# Reading a nanobody interface, one mutant at a time

The target is mitochondrial Rho GTPase 1-A-like from Percomorphaceae, possibly a single domain of it. The binder is a nanobody, numbered sequentially along the chain shown. Every structure and verdict below is a structure prediction model's opinion of the interface, not a lab measurement.

Target sequence: PQLTCVSFLLQLKLSCIKALTRIFKITDLDNDGILNDNELNFFQRTCFNTPLAPQALEDVKNVVRRNMADGVKDNGLTLKGFLFLHTLFIQRGRHETTWTVLRRFGYDDDLELTQEYLFPM

Starting binder sequence: QVQLQESGGGLVQAGGSLRLSCAASGYTVSNYETGWYRQAPGKEREFVAAIFFGGRTNYADSVKGRFTISRDNAKNTVYLQMNSLKPEDTAVYYCAAILGLNVLYAYWGQGTQVTVSS

Predicted structure:
Amino acid sequence: PQLTCVSFLLQLKLSCIKALTRIFKITDLDNDGILNDNELNFFQRTCFNTPLAPQALEDVKNVVRRNMADGVKDNGLTLKGFLFLHTLFIQRGRHETTWTVLRRFGYDDDLELTQEYLFPM
Amino acid sequence: QVQLQESGGGLVQAGGSLRLSCAASGYTVSNYETGWYRQAPGKEREFVAAIFFGGRTNYADSVKGRFTISRDNAKNTVYLQMNSLKPEDTAVYYCAAILGLNVLYAYWGQGTQVTVSS
């Protein structure tokens, strides 16, 4: 991915990759390294307050499959696939999609976990 | 409960102008991608223009320099200003939105007819 594209897209920086990797592991409720359809739909509803229709789930997997050989496994999204998807969002000018996810999981604008998230009362 | 409602279509002579509006609800247009697609009779639906987070825009080659996408964040509305219209611009114009993990546009309006006479 190119930083200089028309969309002002950034390639994922290392700190963002670390944050998204943590989010992937939290979302992977059964710890099999794969985000299945239920986990992806729960993720969508949690972060964006809207469900992910069955055809939309297949569209996500098809886009990832065509662009990232190891991105889909056992009919679910791998870490590589998840990171590719966020790279695609940024390249297409959908930065707020990725930031909505980051903020939902406790990250501030500097990609640091907030005190409220780290030390809930 | 994303809803999109297009308006502003009509009949116009070649060389003329129209402005289409897409009133959005269920999401904030400044934070997500909203675009315009069109479909002429007997043809597949084709991309026209999109506006992204931060205000960046993208256009199909066939409309570059003639069409301008913009938005009014206070009204949660996206616009397509169409200038120098040609008969080949005749189509139903659809507003569409993409949110979250969706990789294709998943929310569509009902469409508004644009007819350009020669």

In the starting model, the nanobody leans mostly on its third loop, CDR3. Binder L101 sits among target F43, L52 and F89, and its backbone hydrogen-bonds to Q44. V103 rests against D59, V60 and V63, with L104 also at D59. I98 touches R94, G100 makes a backbone hydrogen bond to R94, and N102 bonds to both Q44 and R94. Y107 hydrogen-bonds to T50. From the other loops, N31 (CDR1) touches E96, and F53 (CDR2) touches H95 and E96. The target therefore offers a greasy patch bordered by charged residues.

## 1. L101V

Problem: I'm planning to introduce L101V in CDR3 of the starting design. What happens to binding?

Solution: Binding is predicted to decrease, so the edit is dropped. L101 fills space among target F43, L52 and F89. The mutant gets no reliable placement, so its new contacts can't be read. Valine is shorter, and probably fills that greasy site less well.

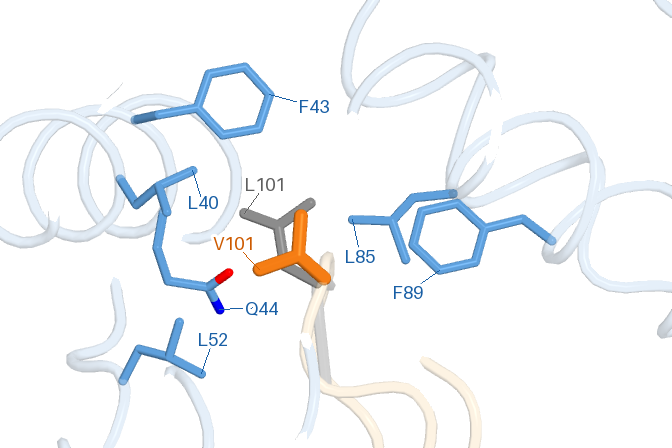
Close-up of L101V, with the old side chain gray, the new one orange, and target residues including F43, L52 and F89 blue. Only one of the repeated predictions is pictured each time, with dashes for its possible hydrogen bonds; the discussion ignores those that don't recur across predictions.

## 2. R56G, I98W and G100P

Problem: Rate R56G (CDR2) with I98W and G100P (both CDR3), made together: helps, hurts, or neutral?

Solution: Hurts, by prediction, and the best design so far is still the start. R56 only grazes target R92 and G93, while I98 and the backbone of G100 both meet R94. The model can't settle on a pose for the mutant. Proline's rigidity may disturb the loop, but three edits moved at once and none can be singled out.

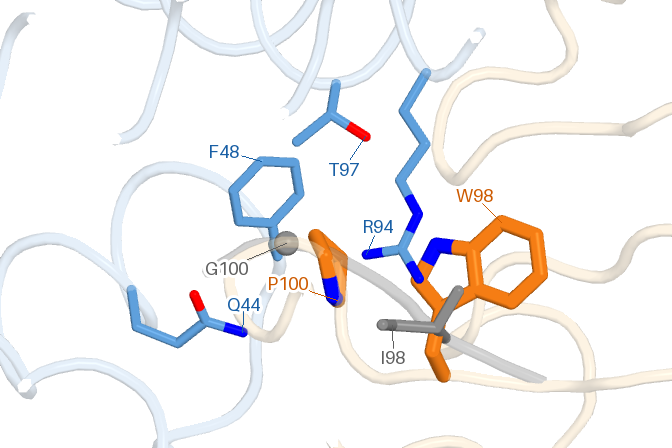
Close-up of G100P and I98W, with target residues Q44, F48, R94 and T97.

## 3. N31T, V103L and Y107R

Problem: If we introduced N31T (CDR1), V103L and Y107R (both CDR3), should we expect the binder to improve?

Solution: No, the prediction is a decline, and all three edits are set aside. They replace N31 at target E96, V103 at D59, V60 and V63, and Y107, which hydrogen-bonds to T50. No trustworthy pose shows what takes their place. One possible factor is that arginine brings a charge to T50, a neutral partner, though the trial doesn't separate the edits.

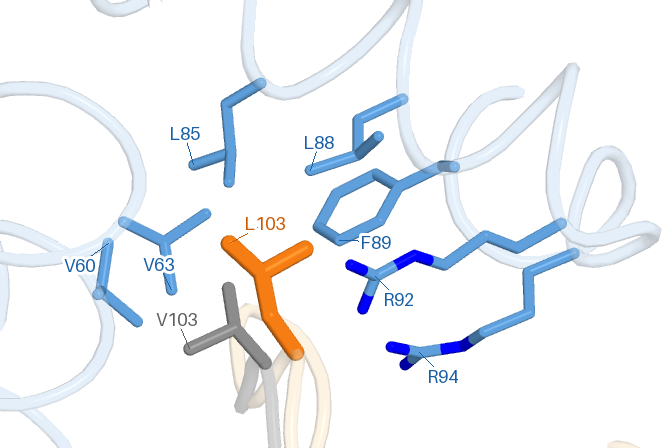
Close-up of V103L, with target residues including V60, V63, L88 and F89.

## 4. G100I

Problem: Does G100I, a single edit in CDR3, make this binder a better binder?

Solution: No, a worse one, according to the model, so G100 stays. This glycine's backbone hydrogen-bonds to target R94, and the mutant has no dependable pose in which to look for that bond. Glycine has no side chain, so isoleucine's bulk may crowd a tight spot.

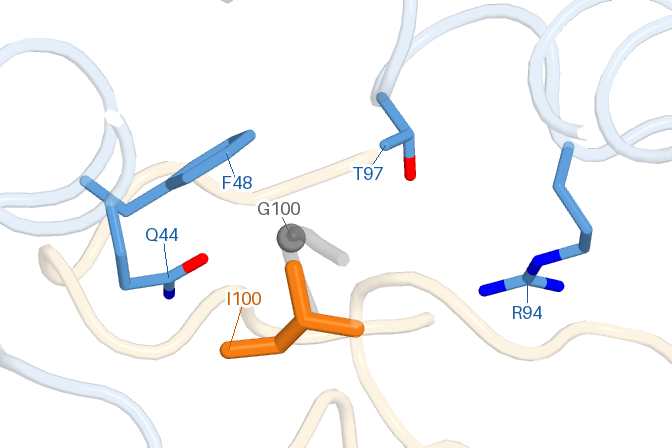
Close-up of G100I, with target residues Q44, F48, R94 and T97.

## 5. N31R, L101M and V103Y

Problem: I would appreciate it if you could let me know whether the N31R, L101M and V103Y substitutions, taken together, tend to improve or spoil binding to the target.

Solution: They tend to spoil it, in the model's view, and the start remains the best design so far. An arginine at position 31 could in principle suit target E96, yet the combination still falls short. L101 and V103 both serve the greasy patch, and the mutant's arrangement there is unresolved. Tyrosine is larger and more polar than valine, which may suit V60 and V63 poorly. The shares of blame stay unknown.

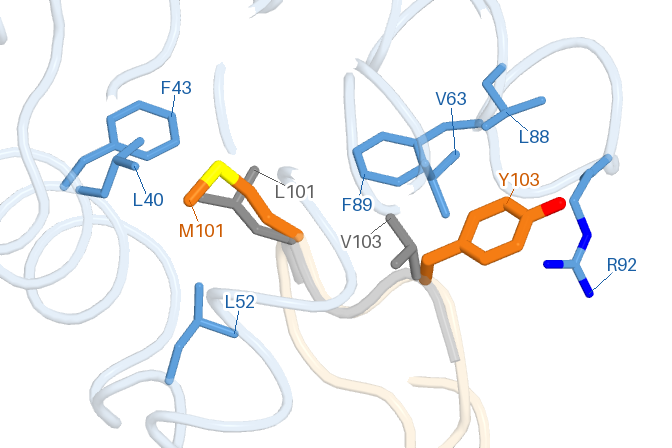
Close-up of L101M and V103Y, with target residues including L40, F43, V63 and F89.

## 6. Y32D, R56S, T57I and L99K

Problem: I'm planning to introduce Y32D (CDR1), R56S and T57I (CDR2), and L99K (CDR3). What happens to binding?

Solution: Binding is predicted to decrease, and none of the four is kept. The original residues have modest roles: Y32 lightly meets target F48, T97 and T100, R56 brushes R92 and G93, L99 sits loosely by Q44 and R94, and T57 has no lasting contact. The mutant's pose is too uncertain to interpret. Lysine at 99 would bring positive charge towards R94, a plausible but unproven handicap.

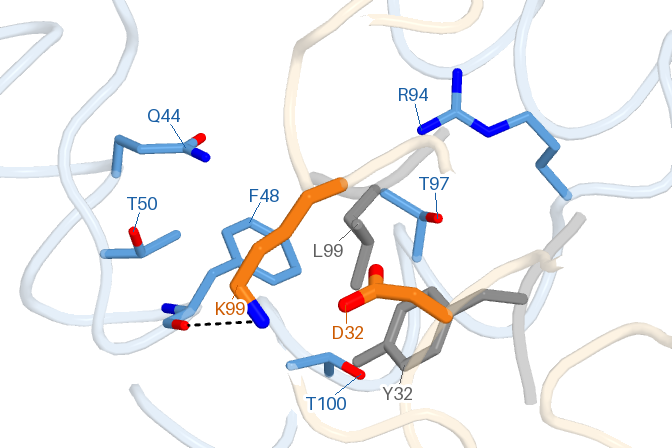
Close-up of L99K and Y32D, with target residues including Q44, F48, R94 and T100.

## 7. I98P

Problem: Rate I98P, a lone edit in CDR3: helps, hurts, or neutral?

Solution: Hurts, the model predicts, so I98 stays. Its side chain lies against target R94, and no firm pose shows whether proline could do the same. Proline is stiffer and smaller than isoleucine, so the loop may lose both its shape and some of that contact.

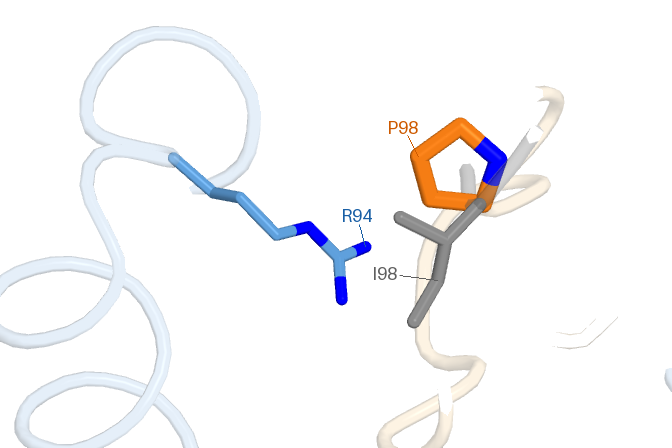
Close-up of I98P beside target residue R94.

## 8. N31S, R56F and Y107D

Problem: If we introduced N31S (CDR1), R56F (CDR2) and Y107D (CDR3), should we expect the binder to improve?

Solution: No, a decline is expected, and the start is still the best design so far. N31 touches target E96, R56 grazes R92 and G93, and Y107 hydrogen-bonds to T50. The mutant's own contacts remain unclear. Aspartate swaps a large aromatic ring for a small charged group near T50, which may cost contact, but the edits were never tested apart here.

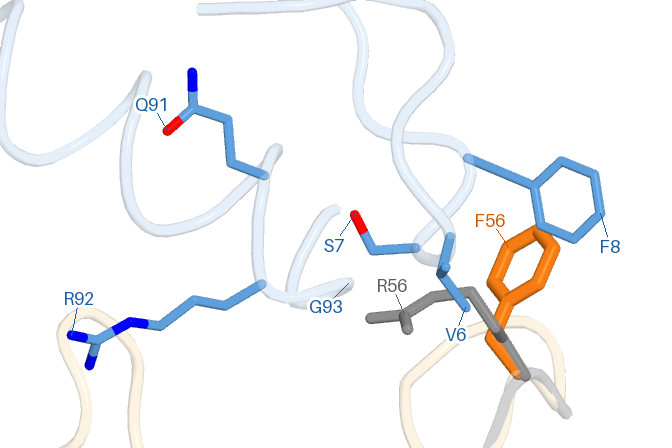
Close-up of R56F, laid onto the earlier design's pose, with target residues including F8, Q91, R92 and G93.

## 9. F52L, F53Y, L104I and Y107F

Problem: Does the set F52L and F53Y (CDR2) with L104I and Y107F (CDR3) make this binder a better binder?

Solution: Yes, it does, by prediction, and all four edits carry forward. Y53 keeps F53's place against target H95 and E96, and its added hydroxyl may suit those polar neighbors. Elsewhere the changes look even or slightly unfavorable: L52 still just reaches R92, I104 has a looser hold on D59, and F107 touches T50 without the hydrogen bond. The contacts don't fully explain the gain, and no single edit earns the credit.

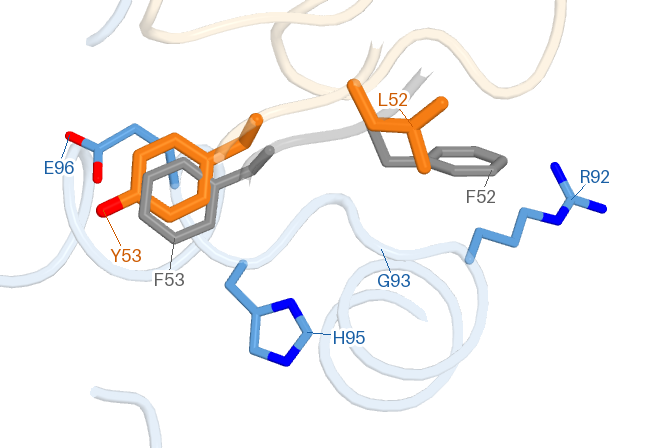
Close-up of F53Y and F52L, with target residues R92, G93, H95 and E96.

## 10. L52F, N102Q and I104E

Problem: I would appreciate it if you could let me know whether L52F (CDR2) with N102Q and I104E (CDR3) tends to improve or spoil binding to the target.

Solution: It tends to improve it, the model says, and the best design so far now includes all three. The whole pose shifts. F52 rests on target E96, and Q102 trades its side-chain bond to Q44 for contact with L52 while keeping the backbone bond to R94. E104 leaves D59 for the fringe of R66 and R92, where its negative charge is plausibly welcome. Binder E33 gains a salt bridge with R94, Y53 reaches F48, and N31 leaves E96 to hydrogen-bond with T50. Y32 loses F48 and T100. Credit belongs to the group.

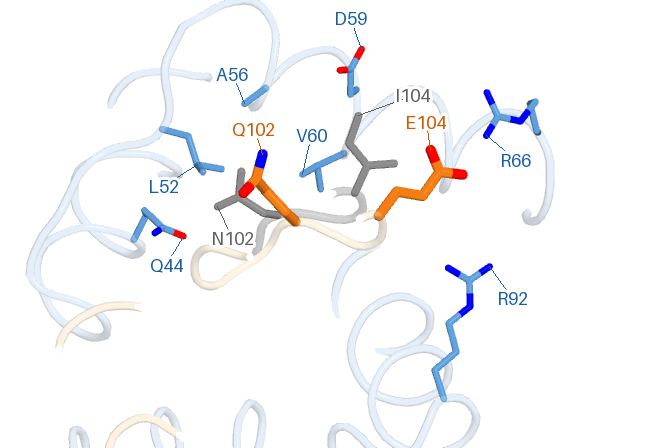
Close-up of N102Q and I104E, with target residues including Q44, L52, R66 and R92.

## 11. E33M

Problem: I'm planning to introduce E33M, alone, in CDR1. What happens to binding?

Solution: Binding is predicted to decrease, and E33 is retained. Its salt bridge with target R94 disappears, and M33 only skims T97. Around it, N31 loses T50, L101 loses L85, and V103 moves from L88 to D59 and V60, while Q102 gains A56. Methionine carries no charge to pair with R94, the likeliest reason for the drop.

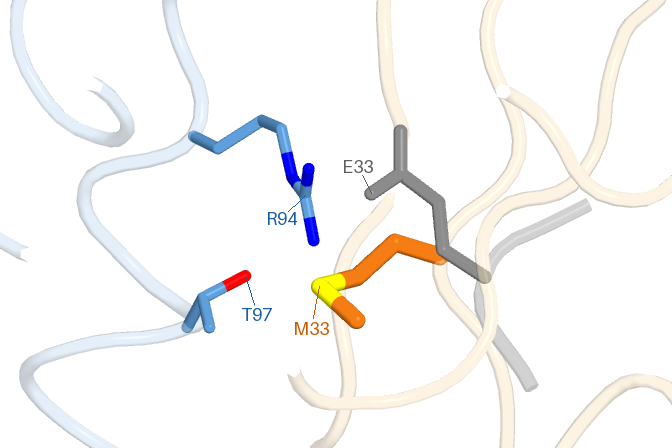
Close-up of E33M, with target residues R94 and T97.

## 12. Y32G, L99Y, G100L and L101W

Problem: Rate Y32G (CDR1) with L99Y, G100L and L101W (CDR3): helps, hurts, or neutral?

Solution: Hurts, and by a wide margin in the prediction, so the edits are discarded. Y32 has no steady contact at this stage, but the other three do: L99 with target T50 and L52, the backbone of G100 with R94, and L101 with L40, F43, F48, L85 and F89. The mutant can't be placed with confidence. Three larger side chains in a row may be too much for the site, though the trial can't say which matters most.

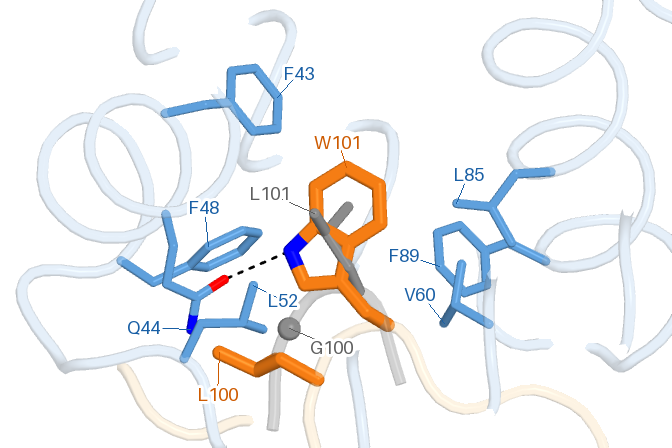
Close-up of L101W and G100L, with target residues including F43, F48, L85 and F89.

## 13. F52V, Y53F and E104F

Problem: If we introduced F52V and Y53F (CDR2) with E104F (CDR3), should we expect the binder to improve?

Solution: No, expect a decline, on the model's reading, and the edits go no further. This is instructive, because several contacts survive or grow. V52 still meets target E96, F53 keeps F48 and adds T100 and R104, and F104 reaches D59 and V63. Against that, N31 loses its bond to T50, while L99 and Q102 let go of L52. Losing the negative charge of E104 near R66 and R92 may also count, but the edits can't be untangled.

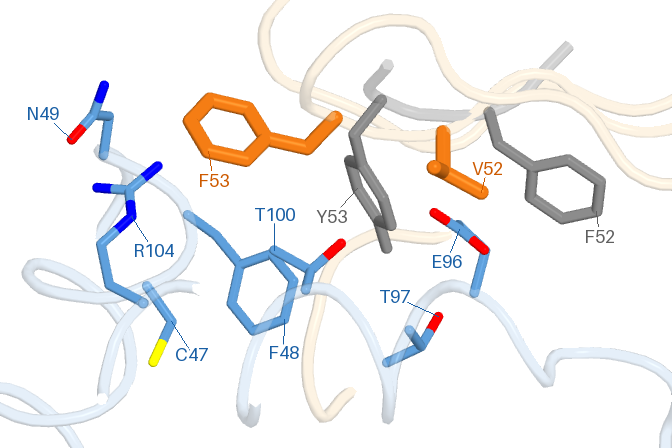
Close-up of Y53F and F52V, with target residues including F48, E96, T100 and R104.

## 14. L99A

Problem: Does L99A, a single edit in CDR3, make this binder a better binder?

Solution: Yes, it does, by prediction, and A99 joins the best design so far. A99 still touches target T50, gives up L52, and gains a backbone hydrogen bond to Q44. Y32 now meets T50, E33 adds a hydrogen bond to T97, and Y53 reaches E96. The costs are N31's bond to T50, Q102's contact with L52 and V103's with L88. A smaller side chain probably lets the loop sit closer.

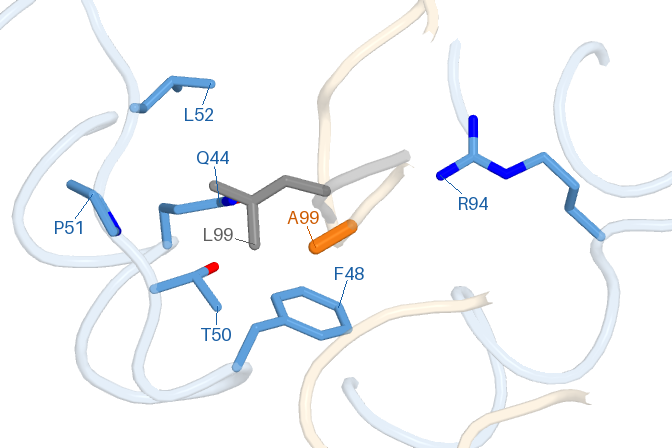
Close-up of L99A, with target residues including Q44, T50, L52 and R94.

## 15. Y32L, Y53I, A99E and G100I

Problem: I would appreciate it if you could let me know whether Y32L (CDR1), Y53I (CDR2), A99E and G100I (CDR3) together tend to improve or spoil binding to the target.

Solution: They tend to spoil it, and badly, in the model's estimate, so all four are rejected. In the best design so far, Y53 touches target F48, E96 and T97 and hydrogen-bonds to T97. Y32 and A99 meet T50, and the backbones of A99 and G100 bond to Q44 and R94. The mutant yields no pose worth reading. Isoleucine has no hydroxyl to replace Y53's bond, one likely loss among several.

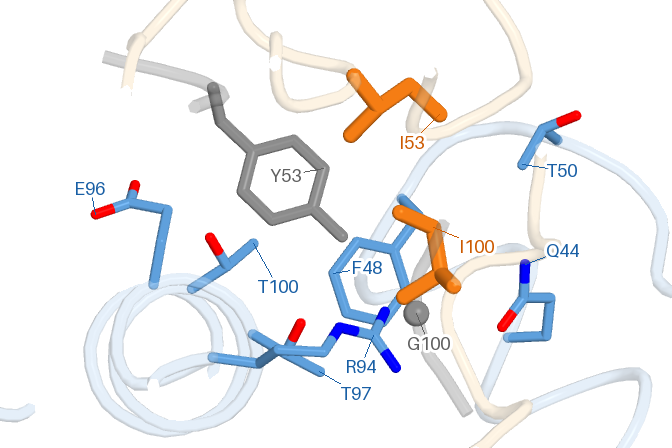
Close-up of G100I and Y53I, with target residues including T50, R94, E96 and T97.

## 16. Y53L, I98M, A99G and G100P

Problem: I'm planning to introduce Y53L (CDR2) with I98M, A99G and G100P (CDR3). What happens to binding?

Solution: Binding is predicted to decrease sharply, and the edits are left out. Here the new contacts are visible. L53 keeps target F48 but loses E96 and T97, G99 holds nothing steadily, and P100 swaps its backbone bond to R94 for contact with Q44 and F48. M98 still meets R94. N31 gains a bond to the backbone of F48, L101 touches Q44 and Q102 touches A56, but Y32 loses T50, E33 loses T97 and F52 loses E96. The lost polar contacts probably outweigh the gains; the edits share the blame.

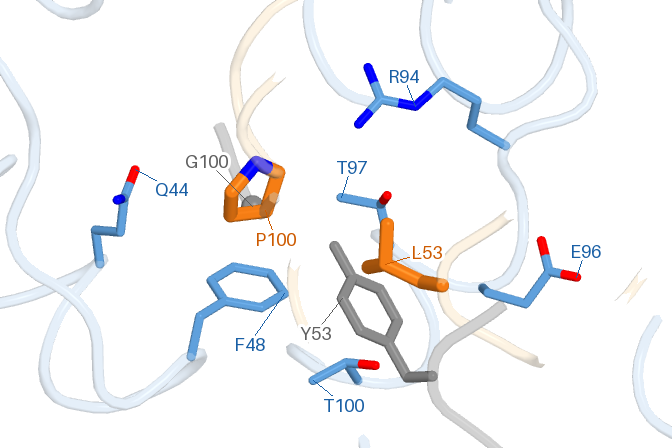
Close-up of Y53L and G100P, with target residues including Q44, F48, R94 and T97.

## 17. E33H, G54P and A99L

Problem: Rate E33H (CDR1), G54P (CDR2) and A99L (CDR3) as a set: helps, hurts, or neutral?

Solution: Hurts, with a large predicted drop, so the best design so far is unchanged. H33 touches target R94 and bonds to the backbone of G93, but the salt bridge to R94 and the bond to T97 are gone. L99 has only a loose hold near Q44, T50 and R94, and position 54 has no steady contact either way. N31 regains E96, and Y32 trades T50 for F48 and T100, while F52 loses E96 and Y53 loses F48. Histidine lacks glutamate's negative charge, which probably matters beside R94, but the set was tested only as a whole.

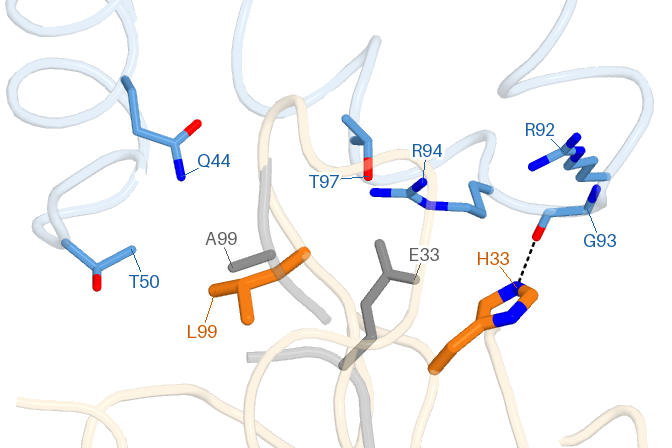
Close-up of E33H and A99L, with target residues including Q44, T50, G93 and R94.

## 18. F52H

Problem: If we introduced F52H, alone, in CDR2, should we expect the binder to improve?

Solution: No, no meaningful change is expected, and F52 is kept. H52 stays against target E96, as F52 does. The hydrogen bonds from E33 and Y53 to T97 drop out, yet the predicted standing hardly moves. Both side chains are aromatic rings, which may be why they are interchangeable here.

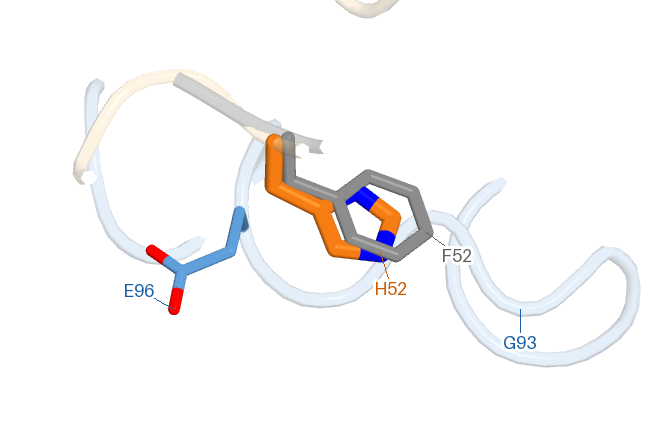
Close-up of F52H, with target residues G93 and E96.

## The final design

The overall best is the design from trial 14. It differs from the start by F53Y, L99A, N102Q, L104E and Y107F, and is predicted to be far better, with moderate confidence in its interface.

Final binder sequence: QVQLQESGGGLVQAGGSLRLSCAASGYTVSNYETGWYRQAPGKEREFVAAIFYGGRTNYADSVKGRFTISRDNAKNTVYLQMNSLKPEDTAVYYCAAIAGLQVEYAFWGQGTQVTVSS

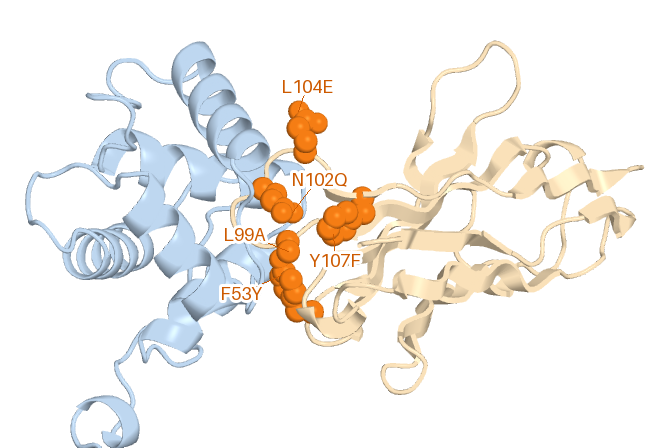
The whole final complex, with the target pale blue, the binder pale orange, and the side chains that differ from the start shown as orange spheres.

## What this target wants from a binder

The predictions favor a greasy anchor at binder position 101, set among target F43, L52, L85 and F89. Leucine suits it: valine alone is predicted to be worse, and methionine and tryptophan appear only in losing groups. V103, by D59, V60 and V63, follows the same pattern, since leucine and tyrosine there also came in losing groups.

They favor a compact loop beside that anchor. Keep glycine at 100, where isoleucine alone hurts and proline and leucine fare no better in company. Alanine at 99 beats leucine in a direct test. Keep I98 against R94, and avoid proline there.

They favor a negative charge at position 33 to pair with target R94. Methionine alone loses ground, and histidine sits in a losing group. Glutamate at 104 arrived with a winning group, but its final contact is D59, also negative, so its benefit is less certain.

In CDR2, tyrosine at 53 looks useful for F48, E96 and T97, though it was never isolated. An aromatic ring at 52 suits E96, with phenylalanine and histidine about equal. At 107, phenylalanine came with a winning group, while arginine and aspartate came with losing ones, so a charge near T50 looks unwise.

Finally, more contacts don't guarantee a better prediction. Trial 13 gained several and still fell behind.